Changes to a minibinder against a cyanobacterial PIN domain-containing protein

Target, a PIN domain-containing protein from Cyanophyceae, possibly a single domain of it: MNLKKIILDTNILISAILNPDGTARKTLEKAYGQFTIVQSEETYQELKTRIYKPKFDKYISNAEREDFLTAMQNNSLFIQTISKISDCRDMEDNKFLELAKDAQAICLITGDKDLLTLKSLNQYQNLIITAREFMELY

Starting binder, 65 residues: MEKIKRIIAMLAAELKRLKAEIRRLERQMRNNGNNPAIKRMYFRVLFKYLDVLRKYRKAEKELKQ

The two are predicted to dock like this:
């Protein structure tokens, strides 16, 4: 029950499905062994919407999408977010910062430039990390 | 193409075996849902299943050409 909480952004999760040899795949596999992965309703709905975009049709079937979504839903701790954060230039990314704050997550794992740019602020310097940094640090 | 049909058959057999393993792990997760080791194994097997399924679909596409 005391496993530390982490967040993987949507593109990290999708990259884990798509790239068997990628750092995102290794990150997700490690996370389920050592951490509690958290979601909000908002971040889960973003994953669901994005994985169904037509550009992924040639890589993953609807059955694969549903199996993965069900696995994520059943194996994530869902947190109701109440904080409102507008620090990220891309408004759609602020839901990850809100989740990180309300869940007290130790890191948000992302490759998103708009999120990574926030590392210049003290409050985000060690919170927002890449998948490669996660594998090195933990 | 006889070679591609053999590959498809091999991949189909692997998919069946992996799906059975997924069902076994799902049962274990119902009984021990907070055990991180079972969850880790489940995701490793799930990813292997998805990787094999992708190969299977590619082989099917080649047969239809």
């Amino acid at each position: 029950m005391n496993l530390k909480k982490i967040i993987l952004d949507t593109n990290i999760l999708i990259s884990a499905i798509l790239n068997p040899d990628g750092t995102a795949r290794k990150t997700l596999e490690k996370a389920y062994g050592q951490f509690t992965i958290v979601q909000s309703e908002e971040t889960y709905q973003e994953l669901k919407t994005r994985i169904y975009k037509p550009k992924f049709d040639k890589y993953i079937s609807n059955a694969e999408r549903e199996d993965f979504l069900t696995a994520m839903q059943n194996n994530s701790l869902f947190i109701q977010t109440i904080s409102k954060i507008s620090d990220c230039r891309d408004m759609e990314d602020n839901k990850f910062l809100e989740l990180a704050k309300d869940a007290q997550a130790i890191c948000l794992i992302t490759g998103d430039k708009d999120l990574l740019t926030l590392k210049s602020l003290n409050q985000y310097q060690n919170l927002i990390i890449t998948a490669r940094e996660f594998m090195e640090l933990y | 193409m006889e070679k591609i049909k053999r590959i498809i058959a091999m991949l189909a057999a692997e998919l069946k075996r992996l799906k059975a393993e997924i069902r076994r792990l799902e049962r274990q997760m119902r009984n021990n849902g907070n055990n991180p080791a079972i969850k880790r194994m489940y995701f490793r097997v799930l990813f292997k299943y998805l990787d094999v399924l992708r190969k299977y679909r590619k082989a099917e596409k080649e047969l239809k050409q």

The site on the target is mostly helical. One part runs from Ala16 to Gly33 and includes Ile17, Arg25, Glu29 and Tyr32, with Pro20 in a loop. The other begins with a loop at Tyr59 to Ser61 and continues through the helical residues Glu64, Asp67, Phe68, Ala71, Met72 and Asn75.

All structures and binding outcomes here are computed rather than measured, and reflect how a structure prediction model rates each interface. Each candidate is made from, and compared with, the best design so far, called the parent. The first parent is the starting binder, which the model cannot place reliably on the target.

1. F47Q replaces an aromatic ring in the binder's second helix with a polar amide. With the parent's position uncertain, Phe47 has no assignable contacts. The candidate scores below the parent and is dropped. Its placement is also uncertain, so contacts cannot explain the result, although losing nonpolar surface may contribute.

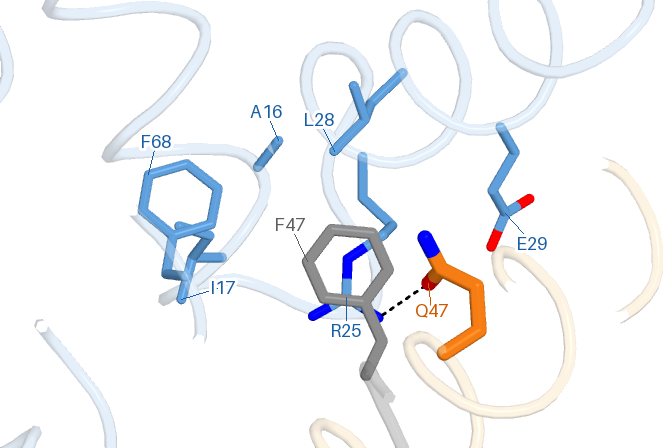
F47Q, with the old side chain in gray, the new one in orange, and target residues including Ile17, Arg25 and Phe68 in blue. Here and below, any dashes link polar atoms that lie close in one sampled model; some don't hold up in repeat predictions, and the text doesn't count them.

2. R54L exchanges the binder's long, positively charged Arg54, whose partners are likewise undefined, for a nonpolar leucine. The candidate scores about level with the parent, which is retained. The binder still finds no dependable position, so the result says little about what this residue would do in a formed interface.

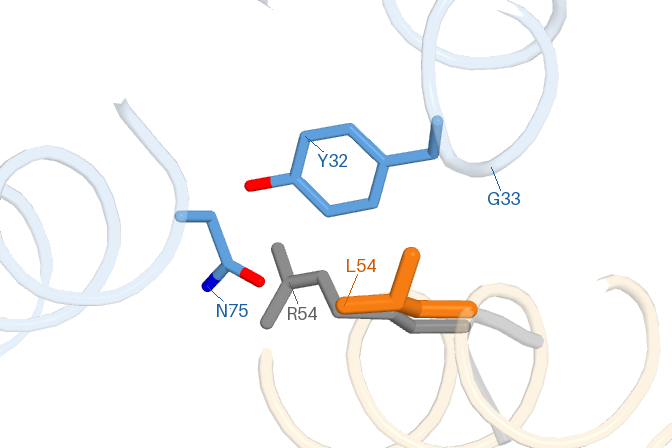
R54L, with the old binder laid onto the new pose, shown with target Tyr32, Gly33 and Asn75.

3. L50F puts a larger, aromatic side chain in place of the binder's Leu50, which has no reliable contacts in the parent. The result is a predicted gain, and the candidate becomes the parent. The binder now has a defined position, with Phe50 lying against target Ile17, Glu64, Asp67 and Phe68. The ring probably fills the space between the two parts of the site better than leucine, finding nonpolar partners in target Ile17 and Phe68.

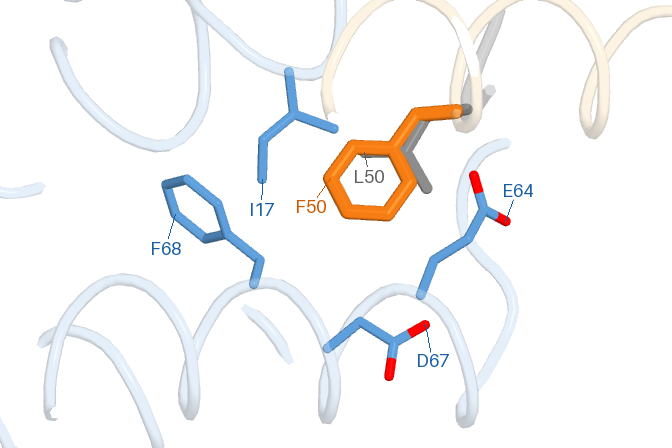
L50F among target Ile17, Glu64, Asp67 and Phe68.

4. L53Q makes the binder more polar one helical turn along, where Leu53 rests against target Glu64. The change is computed to be favorable and is carried forward. Gln53 rests against the same residue, so the contacts alone do not explain the gain. An amide may simply be a better neighbor for a charged carboxylate than a hydrocarbon is.

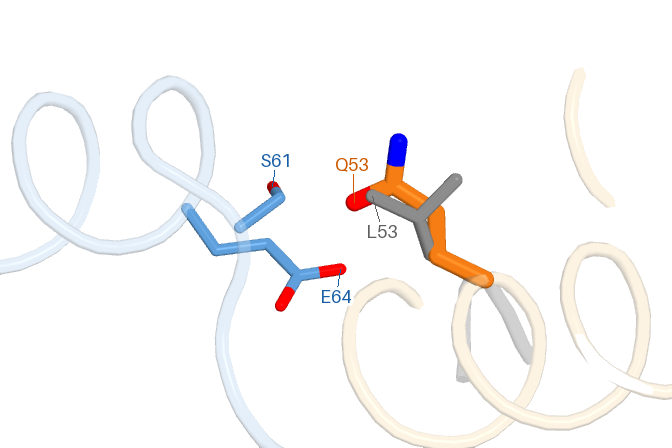
L53Q beside target Ser61 and Glu64.

5. Y42Q removes the ring of the binder's Tyr42, which covers target Ala71. A large predicted loss follows, and the parent stands. Gln42 only grazes target Asn75. Elsewhere, binder Phe43 picks up target Met72, but binder Lys39 leaves target Tyr32. A broad ring likely covers the small alanine in a way that a flexible amide cannot.

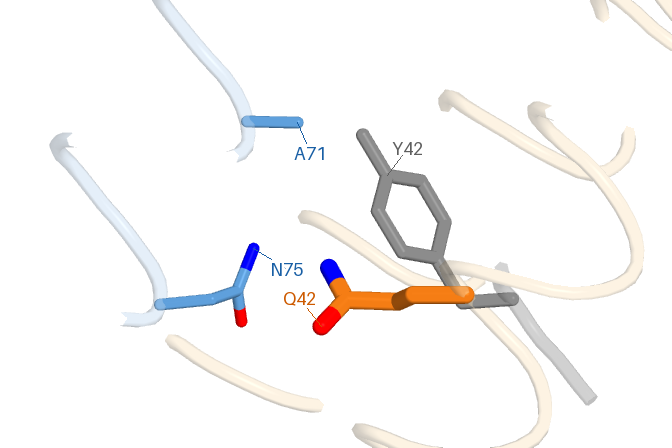
Y42Q with target Ala71 and Asn75.

6. K39E reverses the charge of the binder's Lys39, which lies along target Tyr32 and Asn75. This candidate scores far below the parent. Glu39 keeps the tyrosine contact but not the asparagine, and binder Arg40 comes away from target Gly33. Lysine probably contributes through its hydrocarbon stem, whereas glutamate has a shorter stem and brings a negative charge close to the target's ring.

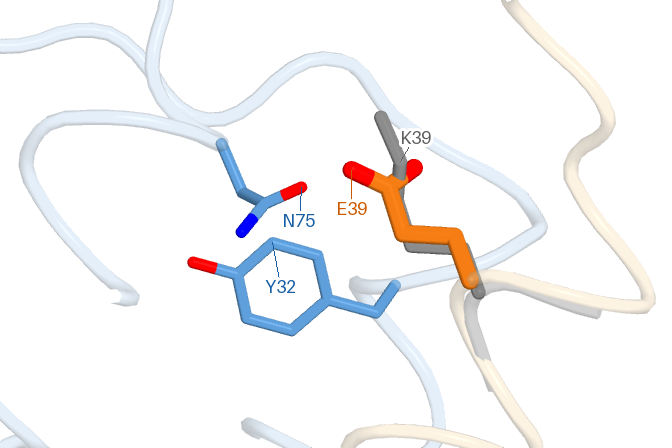
K39E next to target Tyr32 and Asn75.

7. D51Y introduces a bulky aromatic residue at the binder's Asp51, which sits against target Pro20 and forms a salt bridge with target Arg25. The change is computed to be strongly unfavorable. The model can no longer settle on a position for the binder. The likely causes are the missing charge pair and a ring too large for the space that aspartate occupies.

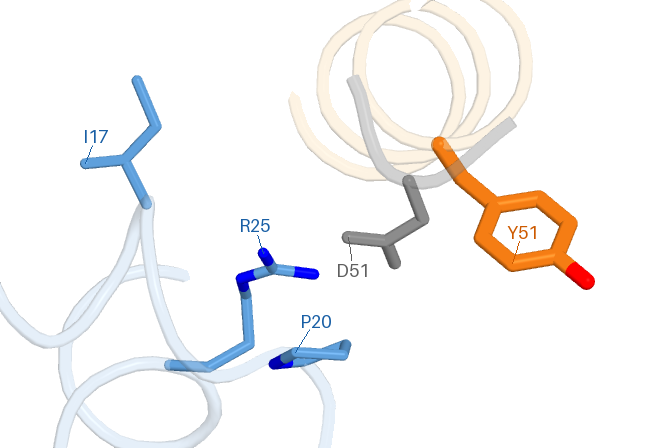
D51Y with target Ile17, Pro20 and Arg25.

8. F43G strips the side chain from the binder's Phe43, which nestles among target Tyr32, Ala71 and Asn75. The outcome is a predicted loss. Gly43 makes only faint contact with target Tyr32, binder Lys39 loses that tyrosine, and binder Phe47 loses target Ala16 and Ile17. New contacts also appear: binder Lys19 forms a salt bridge with target Asp67, binder Glu26 hydrogen bonds to target Asn74, and binder Tyr42 meets target Asn75. The binder seems to shift, recovering only part of what the ring supplies.

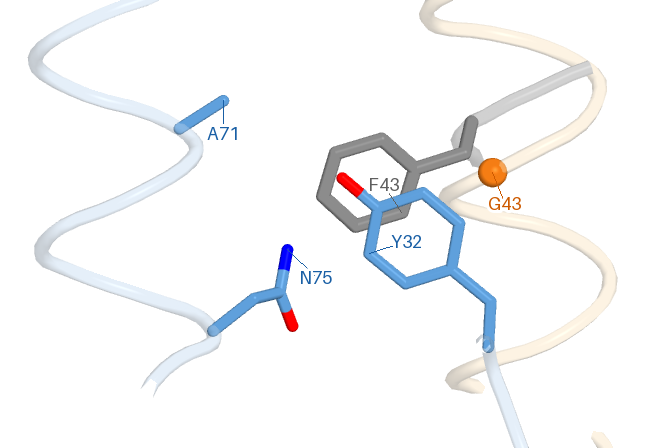
F43G among target Tyr32, Ala71 and Asn75.

9. Y42L substitutes a branched aliphatic side chain for the binder's Tyr42, the residue over target Ala71. The candidate scores far below the parent, and its placement becomes unreliable. Since neither glutamine nor leucine can stand in, the position appears to depend on tyrosine's size or flat shape, and nonpolar character alone is not enough.

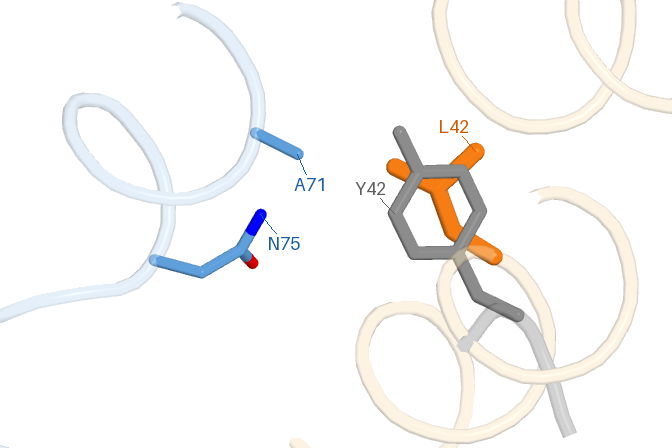
Y42L near target Ala71 and Asn75.

10. K39L trades the binder's Lys39, in contact with target Tyr32 and Asn75, for an uncharged leucine. The candidate scores above the parent and replaces it, adding K39L to L50F and L53Q. Leu39 touches the same target residues. It plausibly offers the tyrosine ring a compact hydrocarbon surface without the cost of holding a charge at the interface.

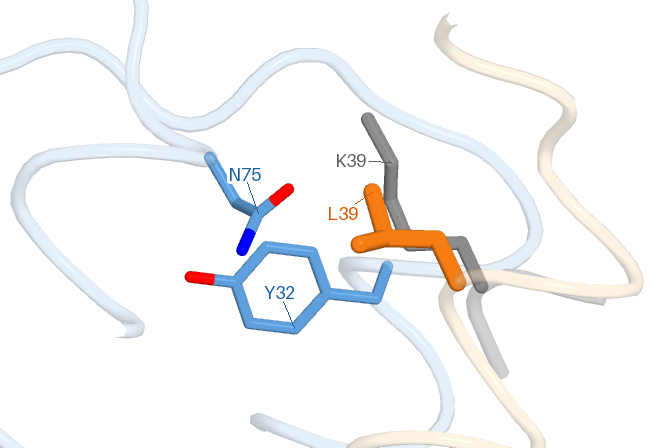
K39L beside target Tyr32 and Asn75.

11. D51R places a long, positive side chain where the binder's Asp51 touches target Pro20 and pairs with target Arg25. The predicted loss is large, and no trustworthy arrangement of the complex remains. Replacing an attractive charge pair with neighboring arginines probably causes repulsion, and the extra length may add crowding.

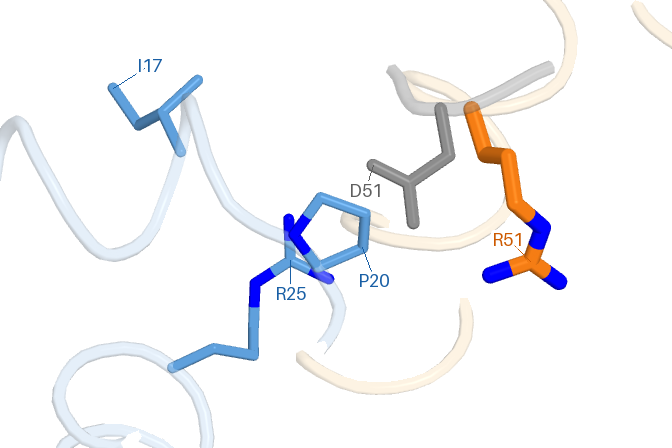
D51R near target Ile17, Pro20 and Arg25.

12. L39F enlarges the binder's Leu39, which leans on target Tyr32 and Asn75, to an aromatic residue. This is computed to be highly unfavorable. The binder loses its defined position, leaving no new contacts to interpret. A rigid ring may not fit where leucine does, which suggests that shape matters here as well as hydrophobicity.

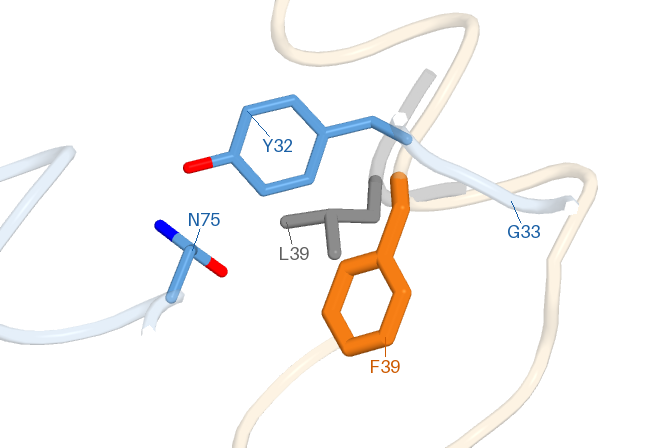
L39F with target Tyr32, Gly33 and Asn75.

13. L46V shortens the binder's Leu46, which only brushes target Ala71. The change brings a large predicted loss. Val46 has no consistent target partner, binder Tyr42 leaves target Ala71, and binder Arg54 loses its hydrogen bond to the backbone of target Tyr59. Leucine's own light contact does not account for so large an effect. It may brace its neighbors, and valine, which branches close to the backbone, is generally less suited to a helix.

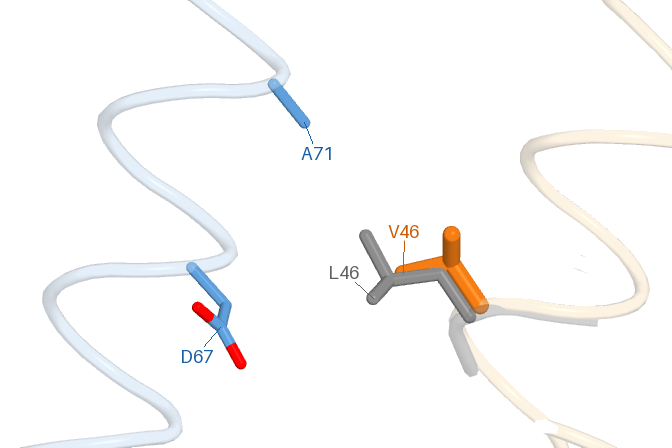
L46V opposite target Asp67 and Ala71.

14. D51N keeps the size of the binder's Asp51 but removes its charge, at the contact with target Pro20 and the salt bridge to target Arg25. The candidate scores far below the parent. Asn51 still touches the proline and hydrogen bonds to the arginine, but binder Arg54 loses its bond to the backbone of target Tyr59. With shape nearly unchanged, the result points to the negative charge as important.

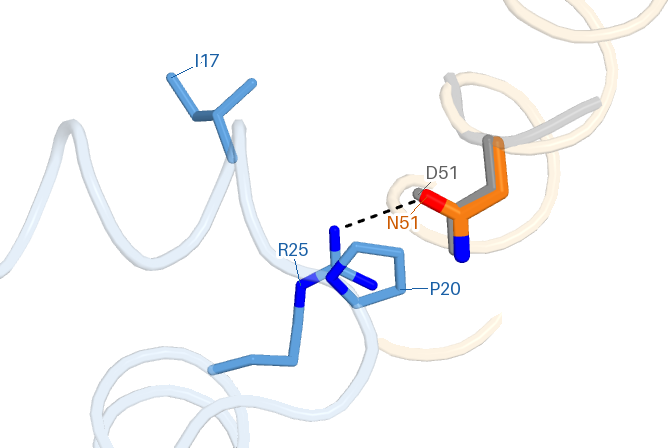
D51N alongside target Ile17, Pro20 and Arg25.

15. D51E keeps the charge of the binder's Asp51, the partner of target Pro20 and Arg25, and lengthens it by one methylene group. The change is computed to be strongly unfavorable. Glu51 retains the salt bridge but loses the proline. Binder Arg54 now pairs with target Glu64, while binder Gln53 leaves that residue and binder Arg57 loses its hydrogen bond to the backbone of target Tyr59. Charge alone seems insufficient, perhaps because the longer reach displaces this part of the helix.

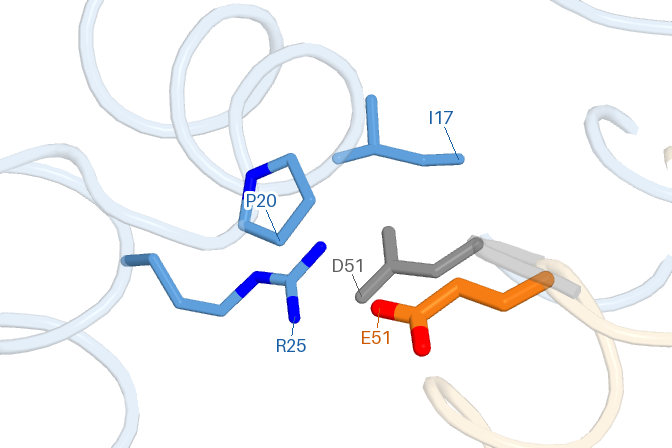
D51E shown with target Ile17, Pro20 and Arg25.

16. L39N swaps the binder's Leu39, set against target Tyr32 and Asn75, for a polar residue of similar shape. The result is a large predicted loss. Asn39 makes only glancing contact with either partner. Together with the lysine, glutamate and phenylalanine results, this suggests that the position needs aliphatic surface of moderate size.

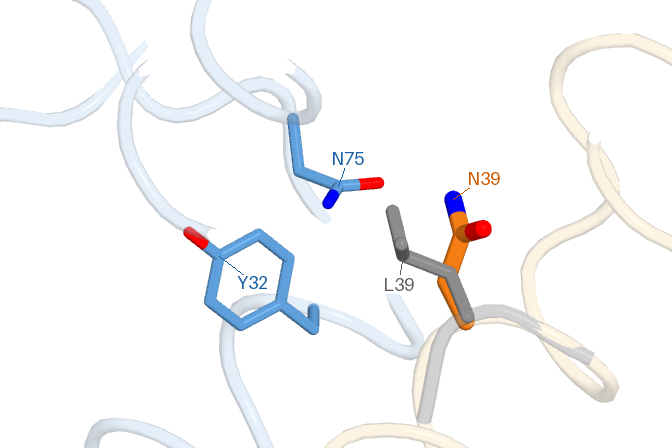
L39N near target Tyr32 and Asn75.

17. F47L trims the binder's Phe47, which in this parent contacts target Ala16, Ile17, Arg25, Leu28, Glu29 and Phe68. A predicted gain results, and the candidate becomes the parent. Leu47 keeps only target Ile17, Arg25 and Phe68, so the extent of contact does not explain the improvement. Leucine may let the helix seat more comfortably while preserving the nonpolar character that glutamine lacks, although F47Q is judged against a different parent.

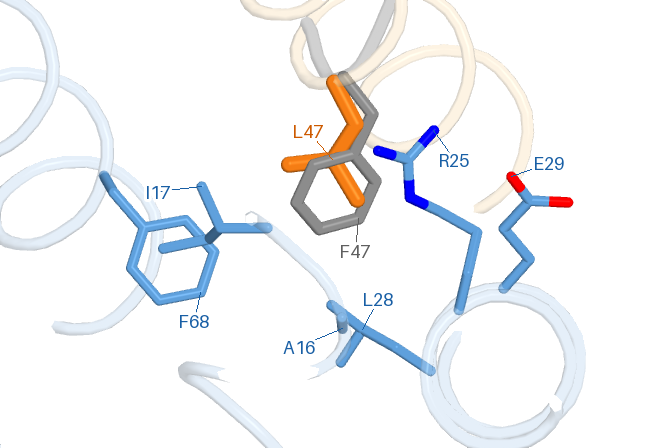
F47L among target Ala16, Ile17, Arg25, Leu28, Glu29 and Phe68.

18. R57L removes the charged group of the binder's Arg57, which hydrogen bonds to the backbone of target Tyr59 and forms a salt bridge with target Glu64. The candidate scores below the parent. Leu57 makes no lasting contact with the target. Binder Arg54 takes up a salt bridge with target Glu64, while binder Gln53 loses touch with it. The neighboring arginine probably compensates only in part for leucine's lack of reach and polarity.

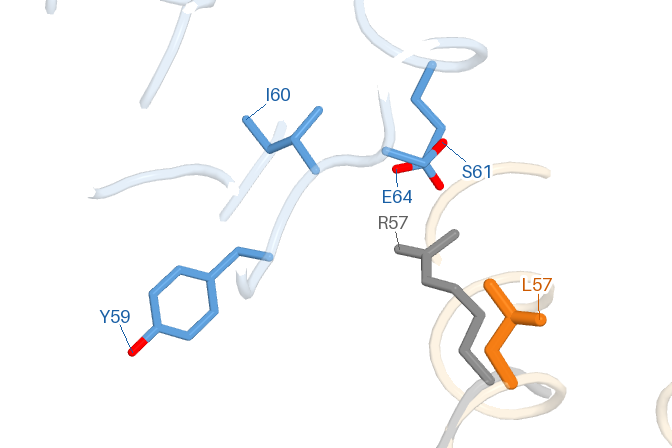
R57L with target Tyr59, Ile60, Ser61 and Glu64.

19. F43Y adds a hydroxyl to the binder's Phe43, now surrounded by target Tyr32, Ala71, Met72 and Asn75. The change is computed to be very unfavorable, and the parent is kept. Tyr43 hydrogen bonds to target Asn75 and the backbone of target Ala71 and stays against Tyr32, but loses Met72. Binder Arg40, Tyr42 and Arg44 also separate from target Gly33, Ala71 and Glu29, respectively. Accommodating the hydroxyl likely moves the helix enough to cost more packing than the new bonds repay.

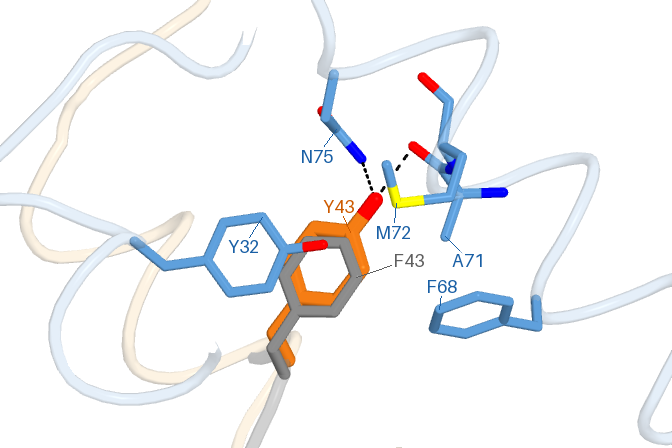
F43Y among target Tyr32, Phe68, Ala71, Met72 and Asn75.

The best design overall is candidate 17, which carries K39L, F47L, L50F and L53Q. It scores far above the starting binder, and its interface is predicted with confidence.

Final binder: MEKIKRIIAMLAAELKRLKAEIRRLERQMRNNGNNPAILRMYFRVLLKYFDVQRKYRKAEKELKQ

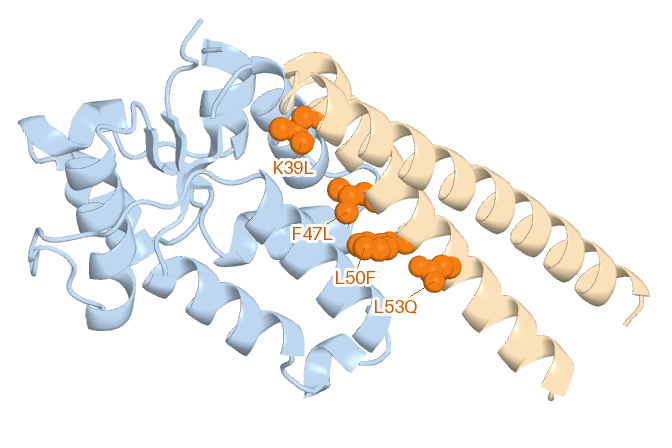
The whole final complex, with the target in pale blue, the binder in pale orange, and the side chains that differ from the start as orange spheres.

The predictions favor a binder that lays one helix across both parts of the site, with closely fitted nonpolar side chains along much of its length. At one end, they favor binder Leu39 against target Tyr32 and Asn75, binder Tyr42 over target Ala71, and an unsubstituted ring at binder Phe43, reaching target Met72. In the middle, they favor leucine at binder position 47 and phenylalanine at 50, both against target Phe68, with binder Leu46 retained despite its light contact. Binder Pro36, Arg40 and Arg44 also touch the target, but no candidate varies them.

The favored polar contacts are just as specific. Binder position 51 calls for aspartate, which appears to have both the charge for target Arg25 and the length to stay against target Pro20. Glutamine is preferred to leucine at binder position 53, beside target Glu64, and arginine at 57 reaches both that glutamate and the backbone of target Tyr59. Binder Arg54 hydrogen bonds to the backbones of target Ile17 and Tyr59, though its value in the formed interface is untested.

The predictions argue against a ring, an acid or a short amide at binder position 39, removal of the rings at 42 and 43, a hydroxyl at 43, valine at 46, glutamine at 47, and a neutral, positive or longer residue at 51. Extra bulk and extra hydrogen bonds are unreliable guides on this surface, where the favored side chains appear to be those that fit their own spot and let the rest of the helix stay seated.